Target, a thioesterase domain-containing protein from Caenispirillum salinarum: MSRRGDDPAALAETLRLLHGMGFHRWAGMTAPERAADGSVSVTIKAEGEAVMPFGGLHGGVLTGLYEFPALAALLPELAPDEWAVTADVHARNIGAVRTGDTVTITGRLVKRGRGIAFVEAEARVSDRLVGRASITKAIVPSPDVLKPG

Starting binder, a minibinder of 93 residues: SVLAAAEEFLEEANEDGPDLDEVFLELLTSAFEYFEDNADDNSEQEEEFLDRVGRVMFAAIRVRAAGGEGATEEEHEELRDAVQDLRDFVENN

The predicted pose of the binder on its target:
Amino acid sequence: MSRRGDDPAALAETLRLLHGMGFHRWAGMTAPERAADGSVSVTIKAEGEAVMPFGGLHGGVLTGLYEFPALAALLPELAPDEWAVTADVHARNIGAVRTGDTVTITGRLVKRGRGIAFVEAEARVSDRLVGRASITKAIVPSPDVLKPG
Amino acid sequence: SVLAAAEEFLEEANEDGPDLDEVFLELLTSAFEYFEDNADDNSEQEEEFLDRVGRVMFAAIRVRAAGGEGATEEEHEELRDAVQDLRDFVENN
């Protein structure tokens, strides 16, 4: 296999393990869904400890939540011995996320180069854009625990 | 331009200058904006450009992580070579 996307079962298992991480469980993040264009979406509900005292989703929580769908969109293009770590997240808060809103967060691969990849993510409440992020990933050797198989 | 940002990073890294983080951010921003704006260009020339930019950025990440003066001579040499290779490509295409 020359890319992780060439083994859908192994890719799905890796995504399942990542989705199950504590921050994602704390946020109530739904299982990732991949679209035909390769983008990956998850949802969260703006509730509980992620909501500020005067209402609304904490902006820093949203910033952290871009990471998983962005990585999920990139993963099929990585070799089995490759991983990607974040070098930069540039997040822009655009619209309000109110308590009780369901936020859809979608990651999309922009370009993958030799040692670097450019990924973007956006957050929407229904059709309303509420945030965007530009994410630069450095391609590094995969830790053994993150290798497929 | 991505090349201009790469050259500024190289210069700052060579001088162990105080602005290394700033010029690194400019390099990241320039590259991201370029490839976002040109995402639909899948030509062989664009792929060659992306490979060279990626080499520069990876080398820059390593030098910046070492704090400039903590980077080895081999890391500095790779950054110089990557920037030169990018420059040569841009000048010939």
């Amino acid at each position: 296999m020359s890319r992780r996307g060439d083994d859908p079962a192994a890719l799905a298992e890796t995504l399942r393990l990542l989705h199950g991480m504590g921050f994602h469980r704390w946020a109530g993040m739904t299982a990732p869904e991949r679209a035909a264009d390769g983008s990956v979406s998850v949802t969260i509900k703006a509730e509980g400890e992620a909501v500020m005292p005067f209402g609304g989703l904490h902006g820093g929580v949203l910033t952290g939540l871009y990471e998983f769908p962005a990585l999920a969109a990139l993963l099929p293009e990585l070799a089995p011995d490759e991983w990607a770590v974040t070098a930069d997240v540039h997040a822009r808060n655009i619209g309000a996320v109110r308590t009780g809103d369901t936020v859809t967060i979608t990651g999309r691969l922009v370009k993958r180069g030799r040692g670097i990849a450019f990924v973007e993510a956006e957050a929407r409440v229904s059709d309303r854009l509420v945030g965007r992020a530009s994410i630069t990933k450095a391609i590094v050797p995969s830790p053994d625990v993150l290798k497929p198989g | 331009s991505v090349l201009a940002a790469a050259e500024e990073f190289l210069e700052e890294a060579n001088e162990d200058g105080p602005d290394l983080d700033e010029v690194f951010l400019e390099l990241l921003t320039s590259a991201f904006e370029y490839f976002e704006d040109n995402a639909d260009d899948n030509s062989e020339q664009e792929e060659e450009f992306l490979d060279r930019v990626g080499r520069v950025m990876f080398a820059a990440i390593r030098v910046r992580a070492a704090g400039g003066e903590g980077a080895t001579e081999e890391e500095h040499e790779e950054l110089r070579d990557a920037v030169q290779d990018l420059r040569d490509f841009v000048e010939n295409n």

The structures and binding outcomes described here are all estimated by computation from predicted interfaces; none has been measured.

The first variant carries the replacement E47Q, and predicted binding is essentially unchanged, so the starting binder remains the incumbent. Position 47 is in the binder's third helix. Glutamine is close to glutamate in size and stays polar, but it gives up the negative charge. Neither the incumbent nor the variant settles into a reliable placement on the target, so no contact can be assigned to either side chain. The result fits a position where that charge matters little, though without a dependable interface this is a weak inference.

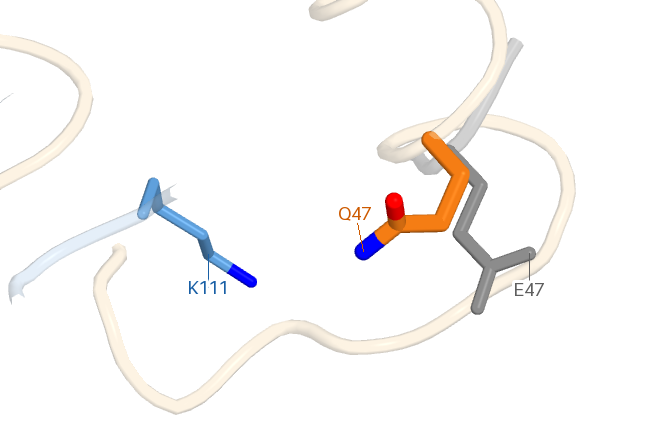
Close-up of E47Q with target residue K111, showing the old side chain in gray, the new one in orange and the target in blue. In every panel, a dashed line is a polar contact in that particular model; the text goes by what most predictions agree on, which may be fewer bonds.

Next is L50P, also in the third helix. This replacement is computed to be unfavorable, and the incumbent stays. Leucine is a flexible, greasy side chain that sits comfortably in a helix. Proline is also nonpolar, but its ring closes back onto the backbone and removes the hydrogen that a helix normally uses for bonding. The model places neither version on the target with any certainty, so there is no lost contact to point to. Disturbance of the binder's own helix is a plausible reason for the weaker prediction.

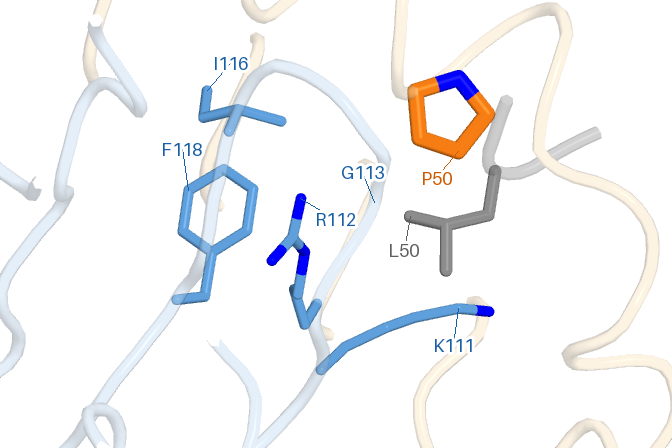
Close-up of L50P with target residues K111, R112, G113, I116 and F118.

In the variant E36L, a charged residue of the second helix becomes a greasy one. It is predicted neither to strengthen nor to weaken binding, and E36 is kept. The replacement removes a negative charge and adds a nonpolar surface of similar size, which is a large change in character. Since neither side chain has a trustworthy position against the target, the contacts cannot say whether the two effects cancel or whether the position simply matters little.

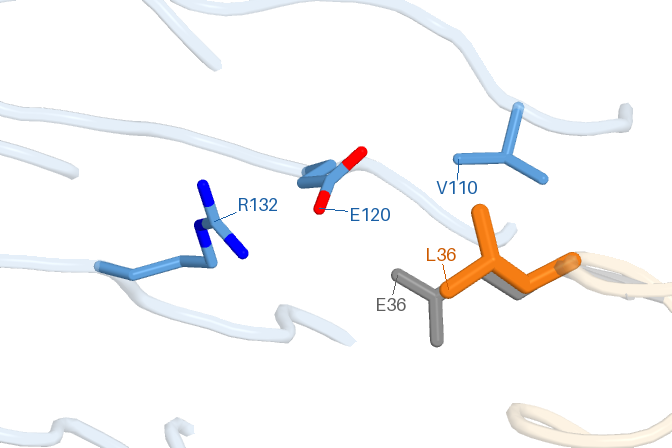
Close-up of E36L with target residues V110, E120 and R132.

A39H changes the loop between the second and third helices. The replacement is expected to hurt, and A39 stays in the incumbent. Alanine is small and nonpolar; histidine brings a bulky, polar ring that can carry a positive charge. The added bulk may be hard to accommodate in this loop. That is only a guess from size, because the predicted complex is uncertain both before and after the change.

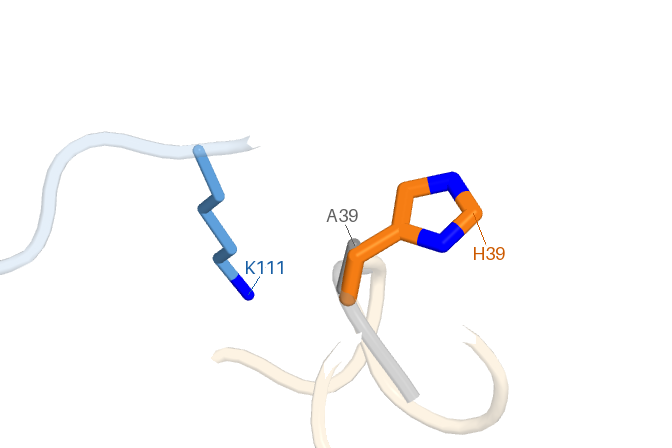
Close-up of A39H with target residue K111, the old binder laid onto the new pose.

The same loop position is tested with A39Y, and here too predicted binding is weaker than the incumbent's. Tyrosine is larger than histidine and has an aromatic ring with a hydroxyl group, but it doesn't share histidine's ability to become positively charged. Both replacements are much bigger than alanine, so size remains the simplest explanation that covers the two. Neither the old nor the new residue has a target contact that can be relied on, and A39 is retained.

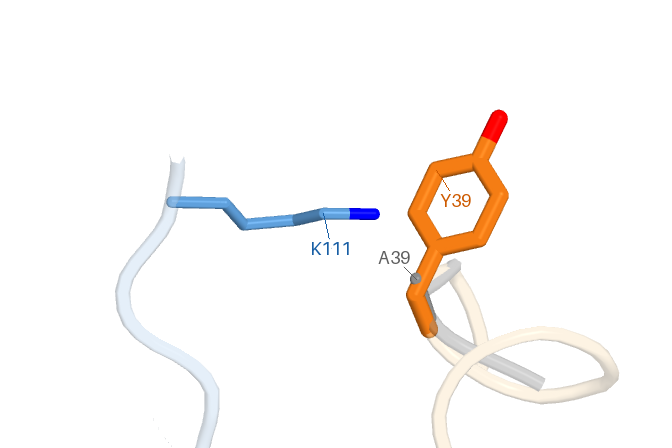
Close-up of A39Y with target residue K111, the old binder laid onto the new pose.

With F32A, a large aromatic residue in the second helix is cut back to a methyl group. The variant is expected to reduce affinity, so the incumbent keeps F32. Phenylalanine offers a broad nonpolar surface that can fill a pocket in a partner or support the binder's own core, and alanine offers very little. Losing that surface is a reasonable explanation. The model gives no dependable interface for either version, however, so it cannot show where the surface was being used.

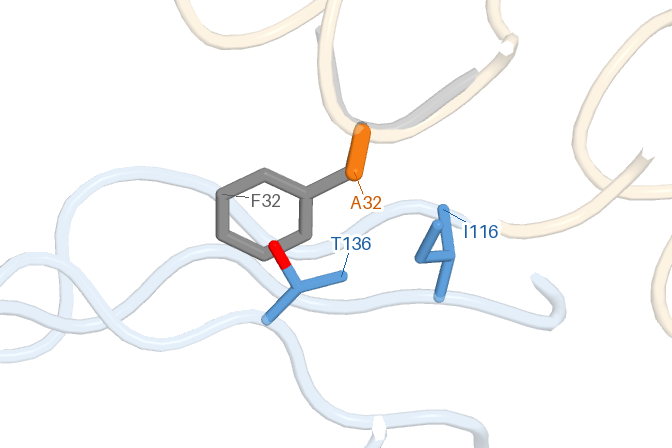
Close-up of F32A with target residues I116 and T136, the old binder laid onto the new pose.

L50D returns to position 50 in the third helix, this time putting a negative charge where the leucine was. It is computed to be unfavorable, and the leucine stays. Aspartate is smaller than leucine and strongly polar, so it gives up greasy surface and pays a cost if it is buried away from water. L50P also does worse here while remaining nonpolar, so polarity alone cannot account for both results. With no well-defined contacts on either side of the change, the explanation stays open.

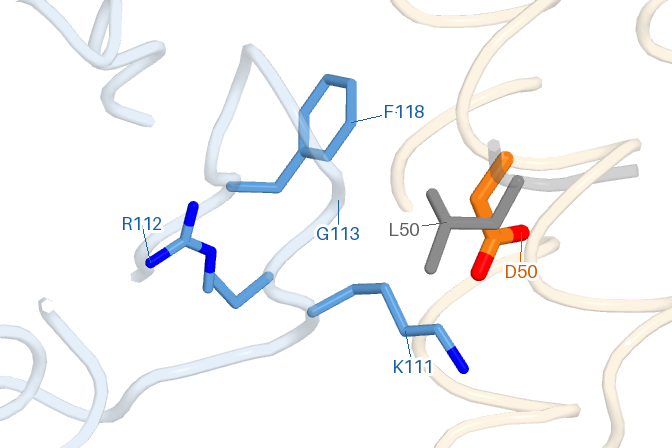
Close-up of L50D with target residues K111, R112, G113 and F118.

In F35N, an aromatic residue of the second helix is exchanged for a small polar amide. Predicted binding is weaker, and F35 remains in the incumbent. The replacement loses both the ring and most of the nonpolar surface, while the amide would need hydrogen-bonding partners to make up for it. Loss of greasy surface is the likely reason, but the predicted placement is too unsure to show which target residues, if any, would miss it.

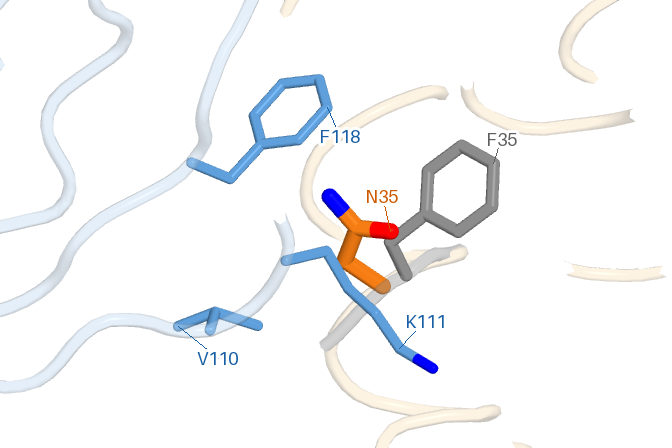
Close-up of F35N with target residues V110, K111 and F118.

M57V replaces a long, flexible side chain in the third helix with a shorter, branched one. This variant is expected to enhance affinity by a large margin, and it becomes the incumbent, so V57 is carried forward. Before the change, M57 has no dependable contact because the whole complex is poorly defined. Afterward, V57 rests against the target's I116, greasy side chain against greasy side chain. Valine's compact shape may suit this spot better than methionine's, although one contact hardly explains so large a gain.

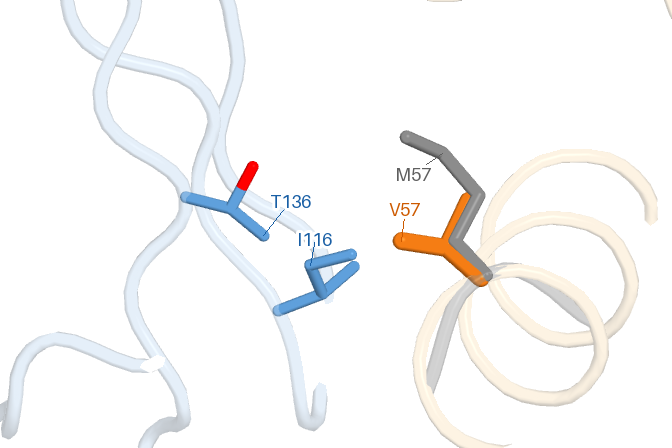
Close-up of M57V with target residues I116 and T136, the old binder laid onto the new pose.

On top of V57, the replacement L50V is tried. It is predicted to strengthen binding, again by a large step, and V50 joins V57 in the incumbent. L50 touches the target's K111, G113, I116 and F118, while the smaller V50 keeps only K111 and G113. The direct contact therefore shrinks, and the changes lie around it. The binder's D51 gains a hydrogen bond to the backbone of R114, V57 reaches F118, and I61 meets D88. E36 no longer has its like charge close to the target's E120. Against that, K111 loses hydrogen bonds from the backbone of A39 and from N42. A smaller residue at 50 may allow a better overall fit, even though it touches less itself.

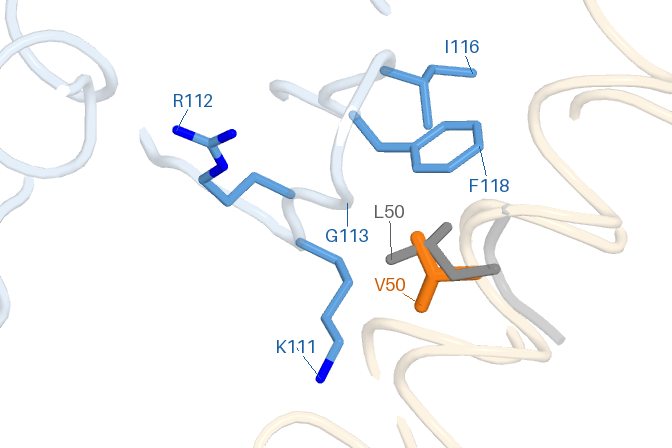
Close-up of L50V with target residues K111, R112, G113, I116 and F118.

F35L keeps position 35 nonpolar but removes the aromatic ring. The replacement is expected to hurt badly, and F35 is retained. Both side chains lie against the target's K111 and F118, so the local contacts look alike. The losses are at neighboring binder residues: A31 comes away from F118, V50 from G113 and F58 from G115. I61 gains a contact with T136, which doesn't make up for them in the prediction. Leucine is smaller than phenylalanine and has no flat ring, so it may support this region less well. F35N, which also gives up the ring, is unfavorable too.

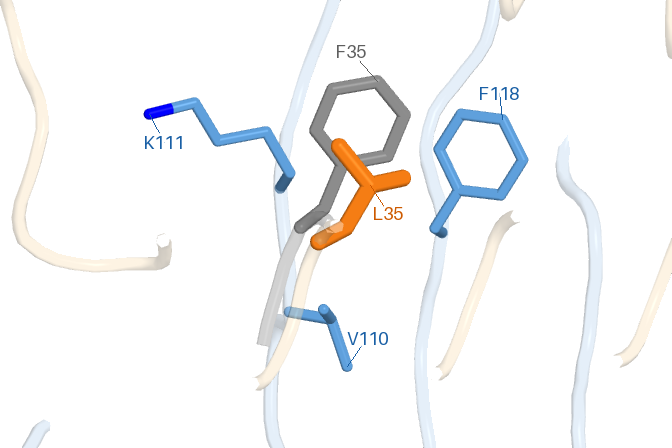
Close-up of F35L with target residues V110, K111 and F118.

The variant L28M makes a subtle change in the second helix, from a branched greasy side chain to a longer, unbranched one. It is expected to help, by a plain rather than a large margin, and M28 is added to V57 and V50 in the incumbent. L28 makes only fleeting contact with the target's D88, H90 and T136, whereas M28 sits firmly against T136. Nearby, F32 of the binder gains a contact with I135. There is a price at D88, which loses its contact with I61 and its salt bridge with R64. Methionine's greater length and flexibility probably help it reach the target surface.

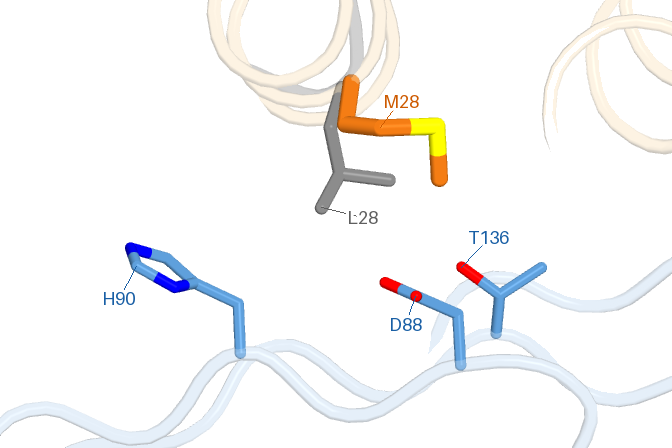
Close-up of L28M with target residues D88, H90 and T136.

F24M tests the same kind of side chain one helical turn earlier, this time in place of an aromatic residue. Here the replacement is predicted to weaken binding, and the incumbent keeps F24. The phenylalanine lies against the target's D88; the methionine finds no lasting contact at all. The binder's F58, in the third helix, also loses its hold on A87. Phenylalanine's broad, rigid ring seems to suit this position better than a thin, flexible chain, although the shift at F58 may contribute as well.

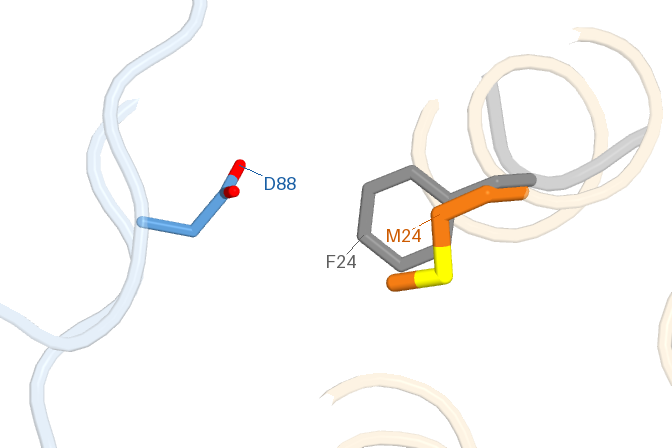
Close-up of F24M with target residue D88.

D51G strips the side chain from a charged residue of the third helix. Predicted binding is far weaker, and D51 stays. In the incumbent, the negative D51 forms a salt bridge with the target's positive R114, lies against that residue and hydrogen-bonds to its backbone. Glycine has no side chain with which to do any of this, and it keeps no steady target contact. The loss of charge pairing and hydrogen bonding is a straightforward explanation. Glycine also loosens helices, which may add to the damage.

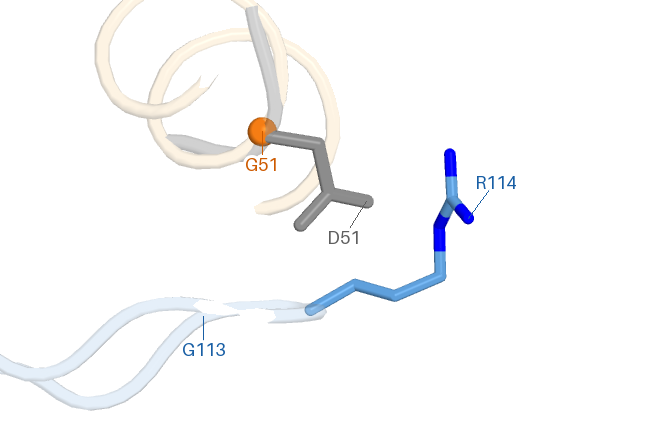
Close-up of D51G with target residues G113 and R114.

In G54E, the third helix gains a long, charged side chain where there was none. The replacement is computed to be strongly unfavorable, and G54 remains. Glycine only grazes the target's I116, while E54 hydrogen-bonds to the backbone of G115 and rests against both G115 and I116. Those new contacts come with losses elsewhere: V50 leaves G113, D51 gives up its hydrogen bond to the backbone of R114, and F58 leaves A87. The likely reading is that the extra bulk crowds a close part of the interface and disturbs better contacts around it.

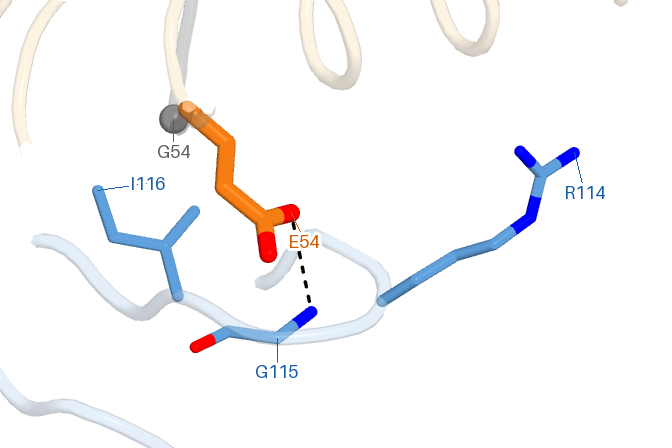
Close-up of G54E with target residues R114, G115 and I116.

D51E keeps the negative charge at position 51 but lengthens the side chain by one carbon. It is expected to reduce affinity, and the aspartate is kept. E51 makes the same kinds of contact as D51: the salt bridge with R114, the hydrogen bond to that residue's backbone and the packing against it. What disappears is the neighboring contact between V50 and G113. The right charge is therefore not enough in the prediction, and the extra length may be what disturbs the fit.

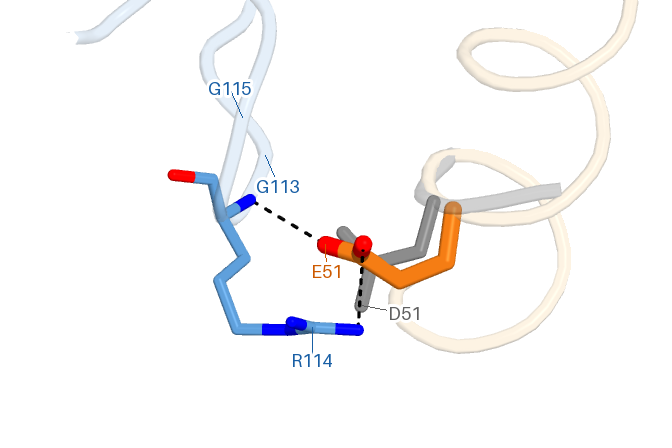
Close-up of D51E with target residues G113, R114 and G115.

E36N exchanges a charged residue of the second helix for a neutral, polar one. The two versions are predicted to bind about equally well, and E36 is kept. E36 forms a salt bridge with the target's R108. N36 gives that up but hydrogen-bonds to both R108 and E120 and touches V110. One set of polar contacts appears to stand in for the other, which would fit the lack of any clear change.

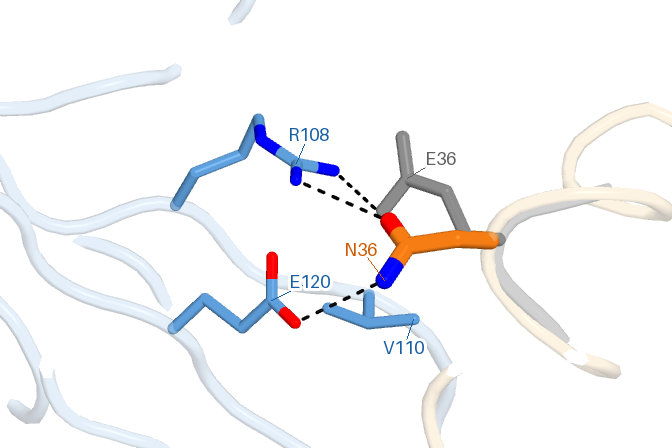
Close-up of E36N with target residues R108, V110 and E120.

V50L restores leucine at position 50 while V57 and M28 stay in place. This is predicted to weaken binding, and the incumbent retains V50. L50 keeps the contacts with K111 and G113 and adds I116, and K111 regains hydrogen bonds from the backbone of A39 and from N42. Yet F32 loses V119, and D51 loses its hydrogen bond to the backbone of R114. As with L50V, the smaller side chain is favored although it touches less, perhaps because its neighbors then fit better.

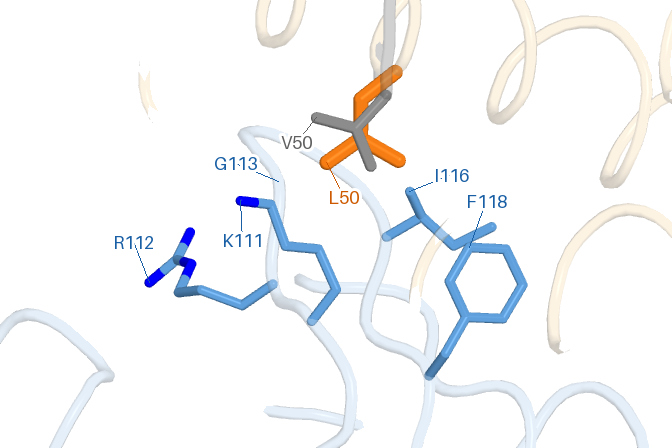
Close-up of V50L with target residues K111, R112, G113, I116 and F118.

The best design overall is the variant that combines M57V, L50V and L28M: SVLAAAEEFLEEANEDGPDLDEVFLELMTSAFEYFEDNADDNSEQEEEFVDRVGRVVFAAIRVRAAGGEGATEEEHEELRDAVQDLRDFVENN

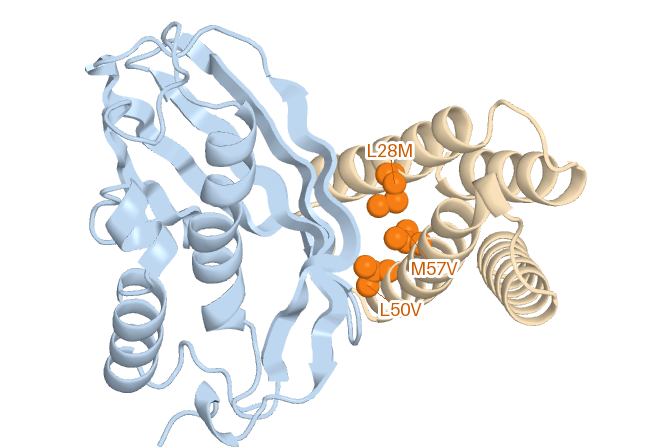
The whole final complex, with the target in pale blue, the binder in pale orange and the side chains that differ from the start as orange spheres.

For this target, the predictions favor a binder that lays its second and third helices across a largely nonpolar surface and places a few charges at the edges. In the second helix, F24 meets D88, F32 covers F118, V119, E120, S134 and I135, and F35 lies against K111 and F118. Every replacement tried at these three positions is unfavorable, which supports keeping large aromatic side chains there, though F32A and F35N are judged without a reliable interface. At position 28, the flexible methionine is preferred to leucine for its contact with T136. L25, A31 and F58 also contribute nonpolar contacts, but no replacement tests them.

In the third helix, compact valine is favored at 50, beside K111 and G113, and at 57, against I116. Leucine, proline and aspartate all do worse at 50, while 57 is tested only against methionine. Position 51 calls for a negative charge to pair with R114, and aspartate's length is preferred to glutamate's. Position 36 is more forgiving: glutamate pairs with R108, but asparagine does about as well, and leucine makes no clear difference in the starting binder.

The predictions advise against removing the side chain at 51, putting a large charged one at 54, or trading the ring at 35 for leucine. Bulky rings at loop position 39 also look unhelpful, with less certainty because the complex is poorly defined in both tests. More broadly, a new contact is not a gain in itself: E54 and L50 both touch more of the target, yet both are predicted to bind less well, as contacts made by their neighbors are lost.